The starting design is a 90-residue minibinder that lies edge to edge with a β-strand of its target, a bacterial NADPH-dependent 7-cyano-7-deazaguanine reductase. All structures and changes in binding described here are computed, not measured.

Target sequence: MKNNFPVFNKVTPSVLETMPYEYAGKDINVRIETGEFTCLCPWTGLPDFAYVVINYTPAKSVVEFKSLKLYLQSYRMVGMVHESVVNNILSDLVKTVKPKEMCVNMEFGIRGGLTATVSAEYYGKK

Starting design: HAPPEMKISYTDDNGITVTTSLRFLSDEPPWYAMMIGGKLIAAELTLLGDRVRLTAYIEKNGKLVQLTEPRVYSLDAAGAEMERIYEELR

Predicted starting complex, target first:
């Protein structure tokens, strides 16, 4: 196996923006999907592609969609393993949005005869 | 028939549960990588009919060092072995 660890730009959670959710006591599910996600394989430097699904129940804030698109694009030159990508997206969104609960699910494209679906879940205290 | 599937699930120190479903789409042995406690862990997975031979390695200074002996598992037990490695190294 060849090791290839290129130097990449940093994931940029500071671009994330929120808007107020002003319906306290009325829980909704927000579902966001995109097929435009890409990052790099940390071994080969080749692009990985994934379909991203984000589901969450807002508390006081919802994520602003254009800022989320920019945030996801910040991964495009970053080498990162699949579980780390999913965990990091969930963690950054939880810190920013502070939802009651959130799930990030990513389906990564075929790599060498294997496909991976990775899910990370956050449940706030109740 | 659905492709052979191996599942790995763990909960990190922040209470985040991560579940990975690996589906084998060919006979070529893939590698699968995880970051555990800041360390890169690579598993060589060779599908042998309805079982998988798993060898885990840890990355040190750009080299992969064997962490476990090669062993053949059912798909469920291979998932459990990766979960055991996660808990040992987390």
């Amino acid at each position: 196996m060849k090791n290839n660890f290129p130097v990449f730009n940093k994931v940029t959670p500071s671009v994330l923006e929120t808007m107020p959710y002003e319906y306290a006591g009325k829980d909704i599910n927000v579902r966001i999907e995109t097929g435009e996600f890409t990052c790099l394989c940390p071994w080969t430097g080749l692009p990985d592609f994934a379909y991203v699904v984000i589901n969450y129940t807002p508390a006081k804030s919802v994520v602003e969609f254009k800022s989320l698109k920019l945030y996801l694009q910040s991964y495009r030159m970053v080498g990162m393993v699949h579980e780390s990508v999913v965990n990091n997206i969930l963690s950054d969104l939880v810190k920013t949005v502070k939802p009651k609960e959130m799930c990030v699910n990513m389906e990564f494209g075929i790599r060498g005869g294997l496909t991976a679906t990775v899910s990370a879940e956050y449940y706030g205290k109740k | 028939h659905a492709p052979p599937e191996m599942k790995i699930s763990y909960t990190d120190d922040n209470g985040i549960t991560v579940t990975t479903s690996l589906r084998f789409l060919s006979d070529e042995p893939p590698w699968y990588a995880m970051m555990i406690g800041g360390k890169l862990i690579a598993a060589e997975l060779t599908l042998l009919g309805d079982r998988v031979r798993l060898t885990a390695y840890i990355e040190k200074n750009g080299k992969l060092v064997q962490l476990t002996e090669p062993r053949v598992y059912s798909l469920d037990a291979a998932g459990a072995e990766m979960e055991r490695i996660y808990e040992e190294l987390r």

The binder's second strand pairs with the target through backbone hydrogen bonds, from Thr17, Thr19, Ser21 and Arg23 to target Glu121, Ser119, Thr117 and Thr115, respectively. Binder Ile16 rests against Leu90 of a target helix, where Glu83 and Asn87 offer polar partners. Further along, binder Leu22, Phe24 and Pro30 gather around target Leu114, while the third and fourth strands meet target loop residues Trp43 and Val81. Each variant is compared with the best design so far, called the reference.

## Variant 1: Arg23Lys

The binder is changed by Arg23Lys, with no net effect on predicted binding. Lysine keeps both the backbone hydrogen bond and the packing with target Thr115, consistent with one long, positive side chain standing in for another on the pairing strand. Arg23 stays.

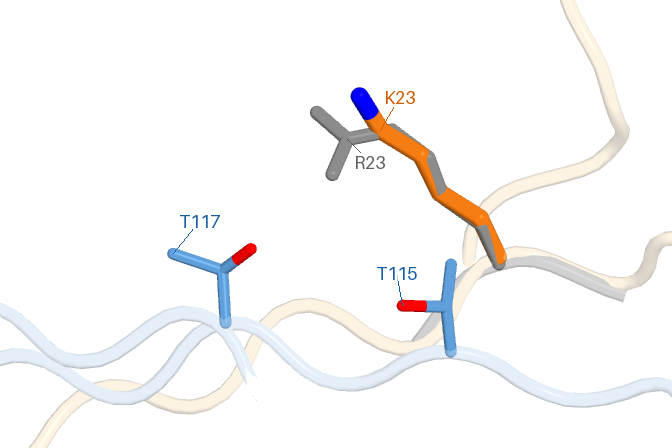
Arg23Lys beside target Thr115 and Thr117, with the old side chain in gray, the new in orange and target residues in blue. Throughout, dashed lines are the polar contacts of just the one model drawn; the description keeps to bonds found in a majority of the models.

## Variant 2: Ala33Leu

For Ala33Leu, the predicted binding verdict is strongly favorable. Alanine on the third strand touches target Trp43, whereas leucine reaches Pro42 and Val81. Binder Tyr10 also gains contact with target Glu83, and binder Met35 draws away from Val81. The larger hydrophobic side chain probably fills the space beside these target loops better. This variant becomes the reference.

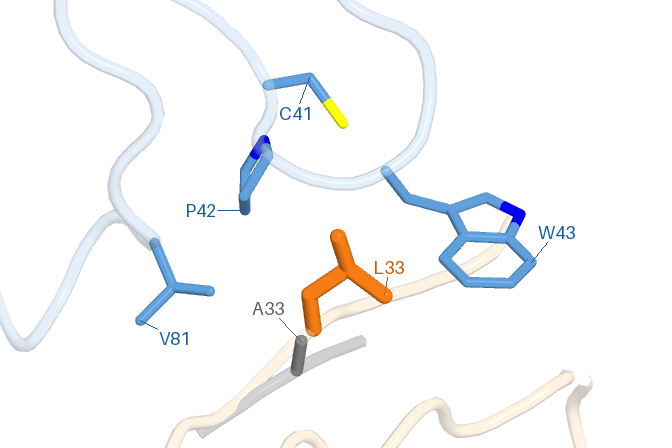
Ala33Leu with target Cys41, Pro42, Trp43 and Val81.

## Variant 3: Met35Trp

Bearing Met35Trp, the binder is predicted to bind with about the same strength. Either third-strand residue only grazes target Val81 and Ser84, so the bulky ring adds little, and binder Met34 loses contact with target Glu83. The reference is unchanged.

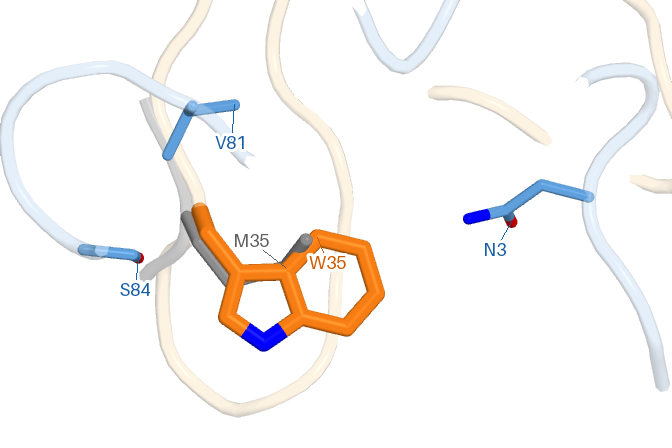
Met35Trp with target Asn3, Val81 and Ser84.

## Variant 4: Leu64Ile

The mutation Leu64Ile leaves modelled binding essentially where it was. Both isomers lean against target Trp43 from the sixth strand. Binder Trp31, Leu33 and Ala42 also come into contact with that ring, without evident benefit, and Leu64 is retained.

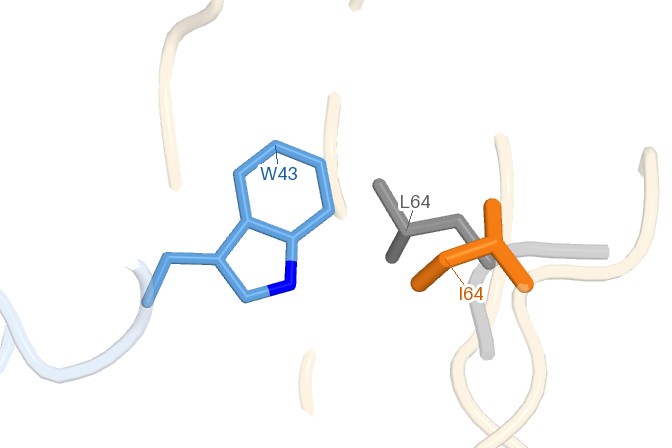
Leu64Ile beside target Trp43.

## Variant 5: Leu40Phe

For Leu40Phe, the computed verdict is unfavorable. Leucine on the fourth strand skims target Trp43 and Val81, while phenylalanine settles against Trp43, as do binder Trp31, Leu33 and Ala42. However, binder Tyr32, Leu33 and Met34 lose their respective contacts with target Leu114, Pro42 and Glu83, which may outweigh the gain. The mutation is dropped.

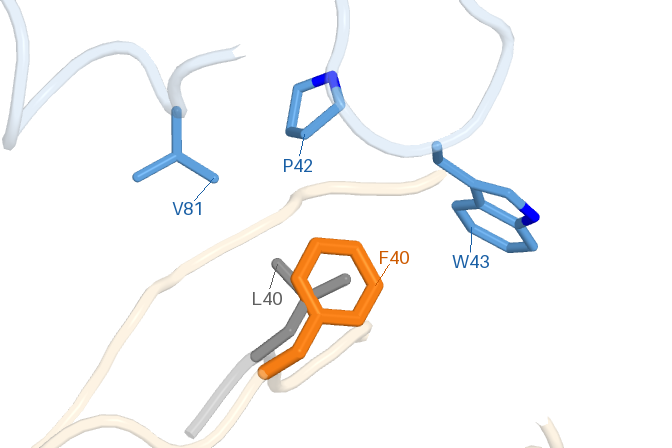
Leu40Phe with target Pro42, Trp43 and Val81.

## Variant 6: Met35Lys

Carrying Met35Lys, the binder is expected to hold the target about as strongly as before. Lysine, like methionine and tryptophan, merely brushes target Val81 and Ser84, suggesting a peripheral position that accepts charge as well as bulk. Met35 stays.

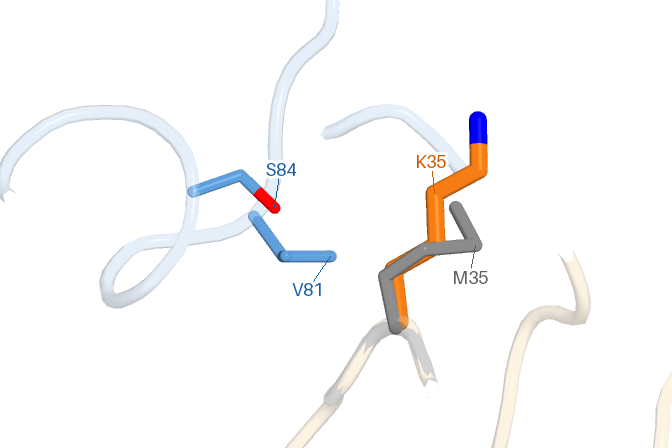
Met35Lys with target Val81 and Ser84.

## Variant 7: Ile16Ala

The binder is changed by Ile16Ala, and a large predicted impairment follows. Isoleucine on the second strand lies against target Leu90; with alanine, the binder cannot be placed reliably, so its contacts are uncertain. A methyl group is plausibly too small to anchor this end of the strand. The reference keeps Ile16.

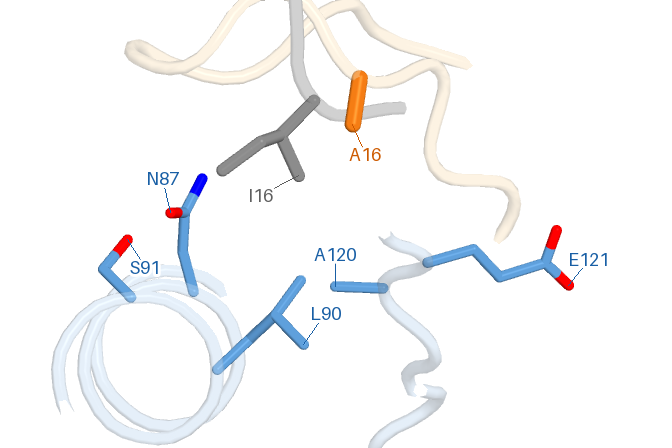
Ile16Ala, superimposed on the reference pose, with target Asn87, Leu90, Ser91, Ala120 and Glu121.

## Variant 8: Leu40Pro

Turning to Leu40Pro, the verdict on predicted binding is unfavorable. Leucine's light touch on target Trp43 and Val81 disappears. Binder Tyr10 and Tyr32 lose packing against target Glu83, and binder Leu33 leaves target Pro42, although binder Ile16 gains target Ser91. Proline lacks a backbone amide hydrogen and may distort the fourth strand. Leu40 is retained.

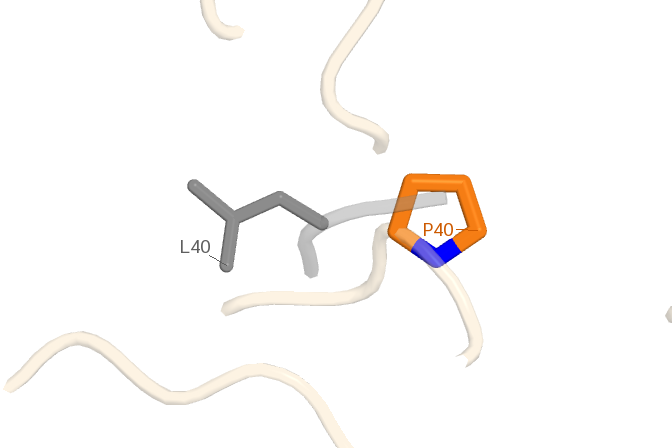
Leu40Pro, with the earlier binder superimposed on the new pose and no target residue near enough to draw.

## Variant 9: Met34Arg

With Met34Arg, the binder is predicted to bind less strongly. Arginine preserves this third-strand position's packing against target Glu83 and adds a salt bridge to it. Yet binder Tyr10, Tyr32 and Leu33 lose contact with target Glu83, Leu114 and Pro42, respectively. The charge pair apparently fails to repay the disturbed packing, and Met34 stays.

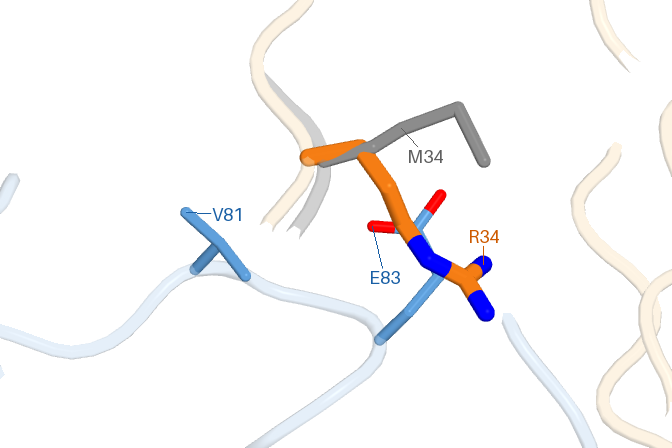
Met34Arg with target Val81 and Glu83.

## Variant 10: Leu45Lys

The mutation Leu45Lys brings a severe impairment in computed binding. Leucine on the fourth strand has only a glancing contact with target Leu114, and lysine makes no lasting one. The contacts do not explain so large an effect, though a charge here might disrupt the binder's own hydrophobic packing. The reference stands.

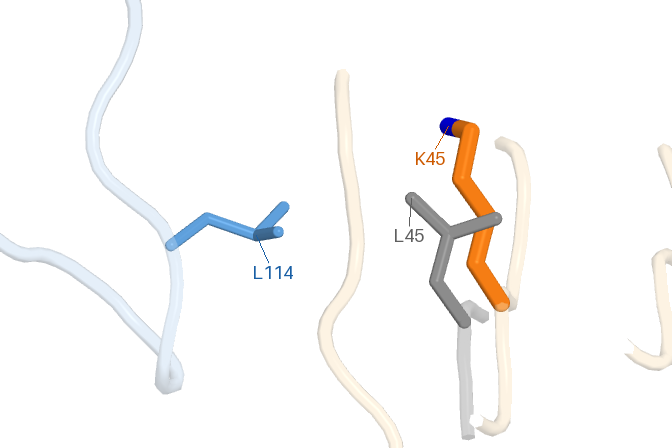
Leu45Lys near target Leu114.

## Variant 11: Ile8Tyr

For Ile8Tyr, the predicted verdict is highly favorable. Isoleucine on the first strand has no persistent target contact, whereas tyrosine lies against target Glu83 and hydrogen bonds to it. Binder Tyr10 gains a hydrogen bond to the same residue. Binder Tyr32 and Met34 give up their packing there, with Tyr32 now bonding to target His82 and touching Ala116. The new ring likely supplies the reach to bring a hydroxyl to the carboxylate. This variant, which also carries Leu33, becomes the reference.

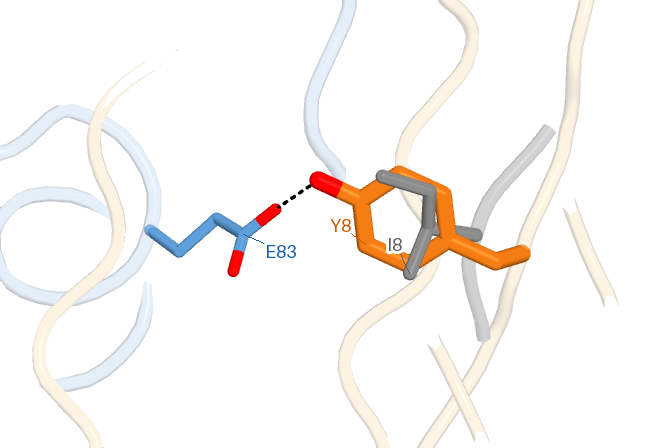
Ile8Tyr beside target Glu83.

## Variant 12: Phe24Val

Bearing Phe24Val, the binder is expected to bind more weakly. Phenylalanine at the end of the second strand covers target Leu114, but valine just grazes Gly113. Among other shifts, binder Leu22 also leaves Leu114, and binder Arg23 loses a hydrogen bond to target Thr117. Valine seems too short for this hydrophobic patch, and Phe24 stays.

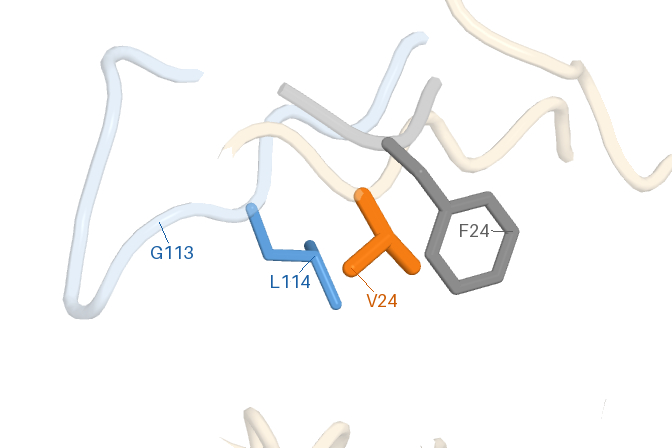
Phe24Val with target Gly113 and Leu114.

## Variant 13: Thr20Asp

The binder is changed by Thr20Asp, and predicted binding falls sharply. Threonine, midway along the pairing strand, hydrogen bonds to target Glu83 and touches Val118. Aspartate contacts both but sets a negative charge beside Glu83, which loses its packing with binder Tyr8 and its hydrogen bond from binder Tyr10. Charge repulsion is the likely cause. The mutation is not kept.

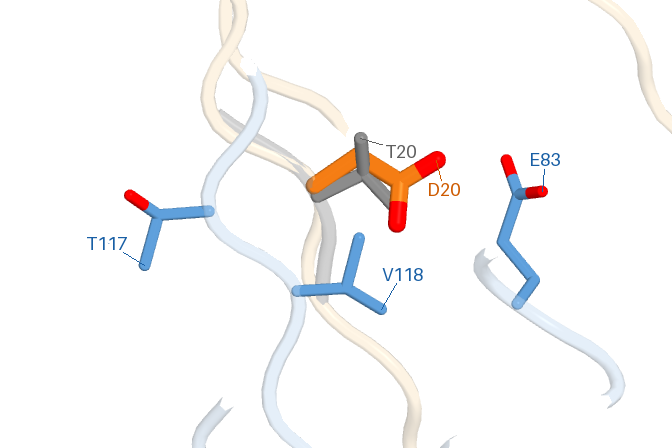
Thr20Asp with target Glu83, Thr117 and Val118.

## Variant 14: Asp12Ser

Looking at Asp12Ser, the modelled verdict is neutral. Serine preserves the first strand's hydrogen bond to target Asn87, so a charge appears unnecessary. Gains, including a bond from binder Asn14 to Asn87, may offset losses such as the bond from binder Tyr10 to target Glu83. Asp12 remains.

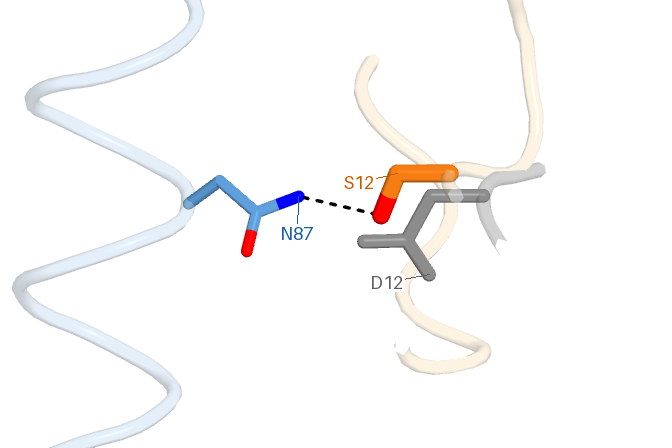
Asp12Ser beside target Asn87.

## Variant 15: Pro30Ser

Carrying Pro30Ser, the binder is predicted to bind more strongly. Serine on the third strand keeps proline's contact with target Leu114 and adds a hydrogen bond to the backbone of Gly113, while binder Met34 regains target Glu83. The new bond plausibly helps outweigh the lost packing of binder Leu22 and Leu25 against Leu114 and Gly113, and the lost bond from binder Tyr32 to target His82. Ser30 joins Tyr8 and Leu33 in the reference.

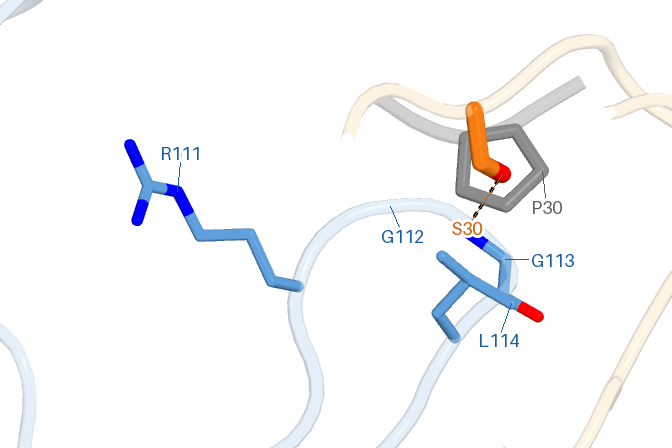
Pro30Ser with target Arg111, Gly112, Gly113 and Leu114.

## Variant 16: Leu25Ala

The mutation Leu25Ala has no net effect on computed binding. This loop residue gives up its packing against target Ile110 and Thr115 but keeps its backbone hydrogen bond with Gly113, suggesting that the side chain contributes little. The reference retains Leu25.

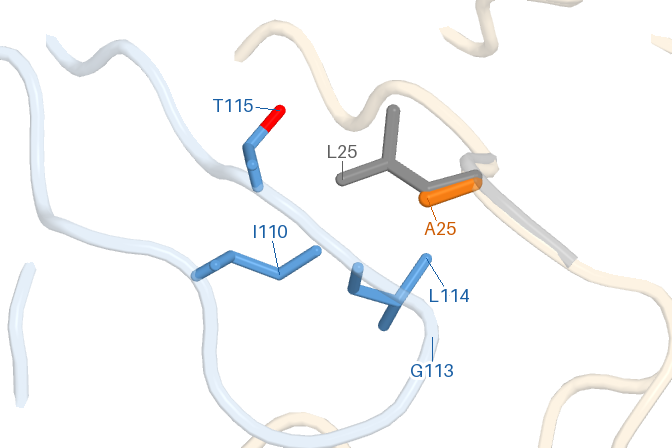
Leu25Ala with target Ile110, Gly113, Leu114 and Thr115.

## Variant 17: Tyr32Leu

For Tyr32Leu, the predicted verdict is unfavorable. Tyrosine extends from the third strand to target His82 and Ala116, whereas leucine maintains no target contact, presumably because it lacks the ring's reach. Tyr32 stays.

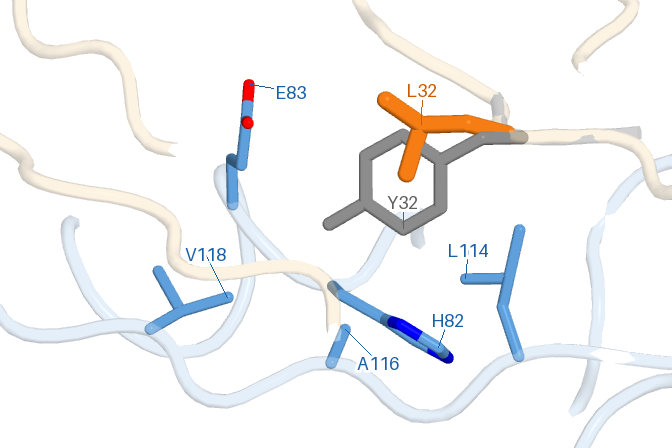
Tyr32Leu with target His82, Glu83, Leu114, Ala116 and Val118.

## The resulting design and the target's preferences

The best design overall is variant 15, which combines Ile8Tyr, Pro30Ser and Ala33Leu. It is predicted to bind far better than the starting design, and its interface is modelled with confidence.

Final design: HAPPEMKYSYTDDNGITVTTSLRFLSDEPSWYLMMIGGKLIAAELTLLGDRVRLTAYIEKNGKLVQLTEPRVYSLDAAGAEMERIYEELR

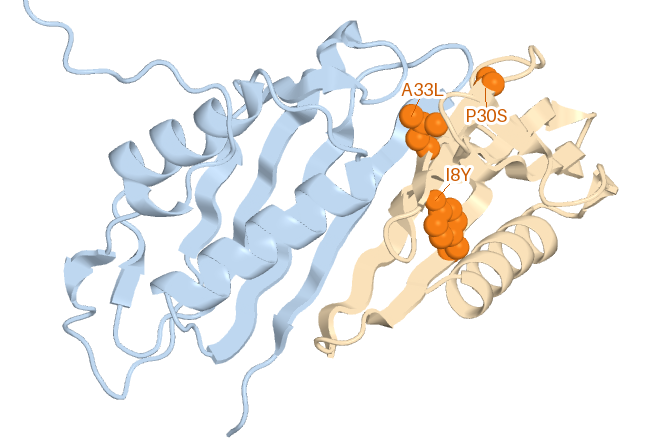
The final complex, with the target in pale blue, the binder in pale orange and side chains that differ from the start as orange spheres.

The predictions favor a binder whose residues 17 to 23 pair with the target's strand, supported by substantial hydrophobic side chains: Ile16 against target Leu90, Phe24 against target Leu114, and Leu33 against target Pro42 and Val81. Around target Glu83 they favor neutral hydroxyl groups, supplied by binder Tyr8, Tyr10 and Thr20. They also prefer an aromatic ring at binder position 32 and a small hydrogen-bond donor at position 30. Binder positions 12, 23, 25, 35 and 64 tolerate the mutations tried.

The same predictions argue against shortening binder residues 16, 24 or 32, and against aspartate at 20, lysine at 45, or phenylalanine or proline at 40. Even an added salt bridge, as with arginine at 34, can be disfavored when surrounding contacts are lost with it.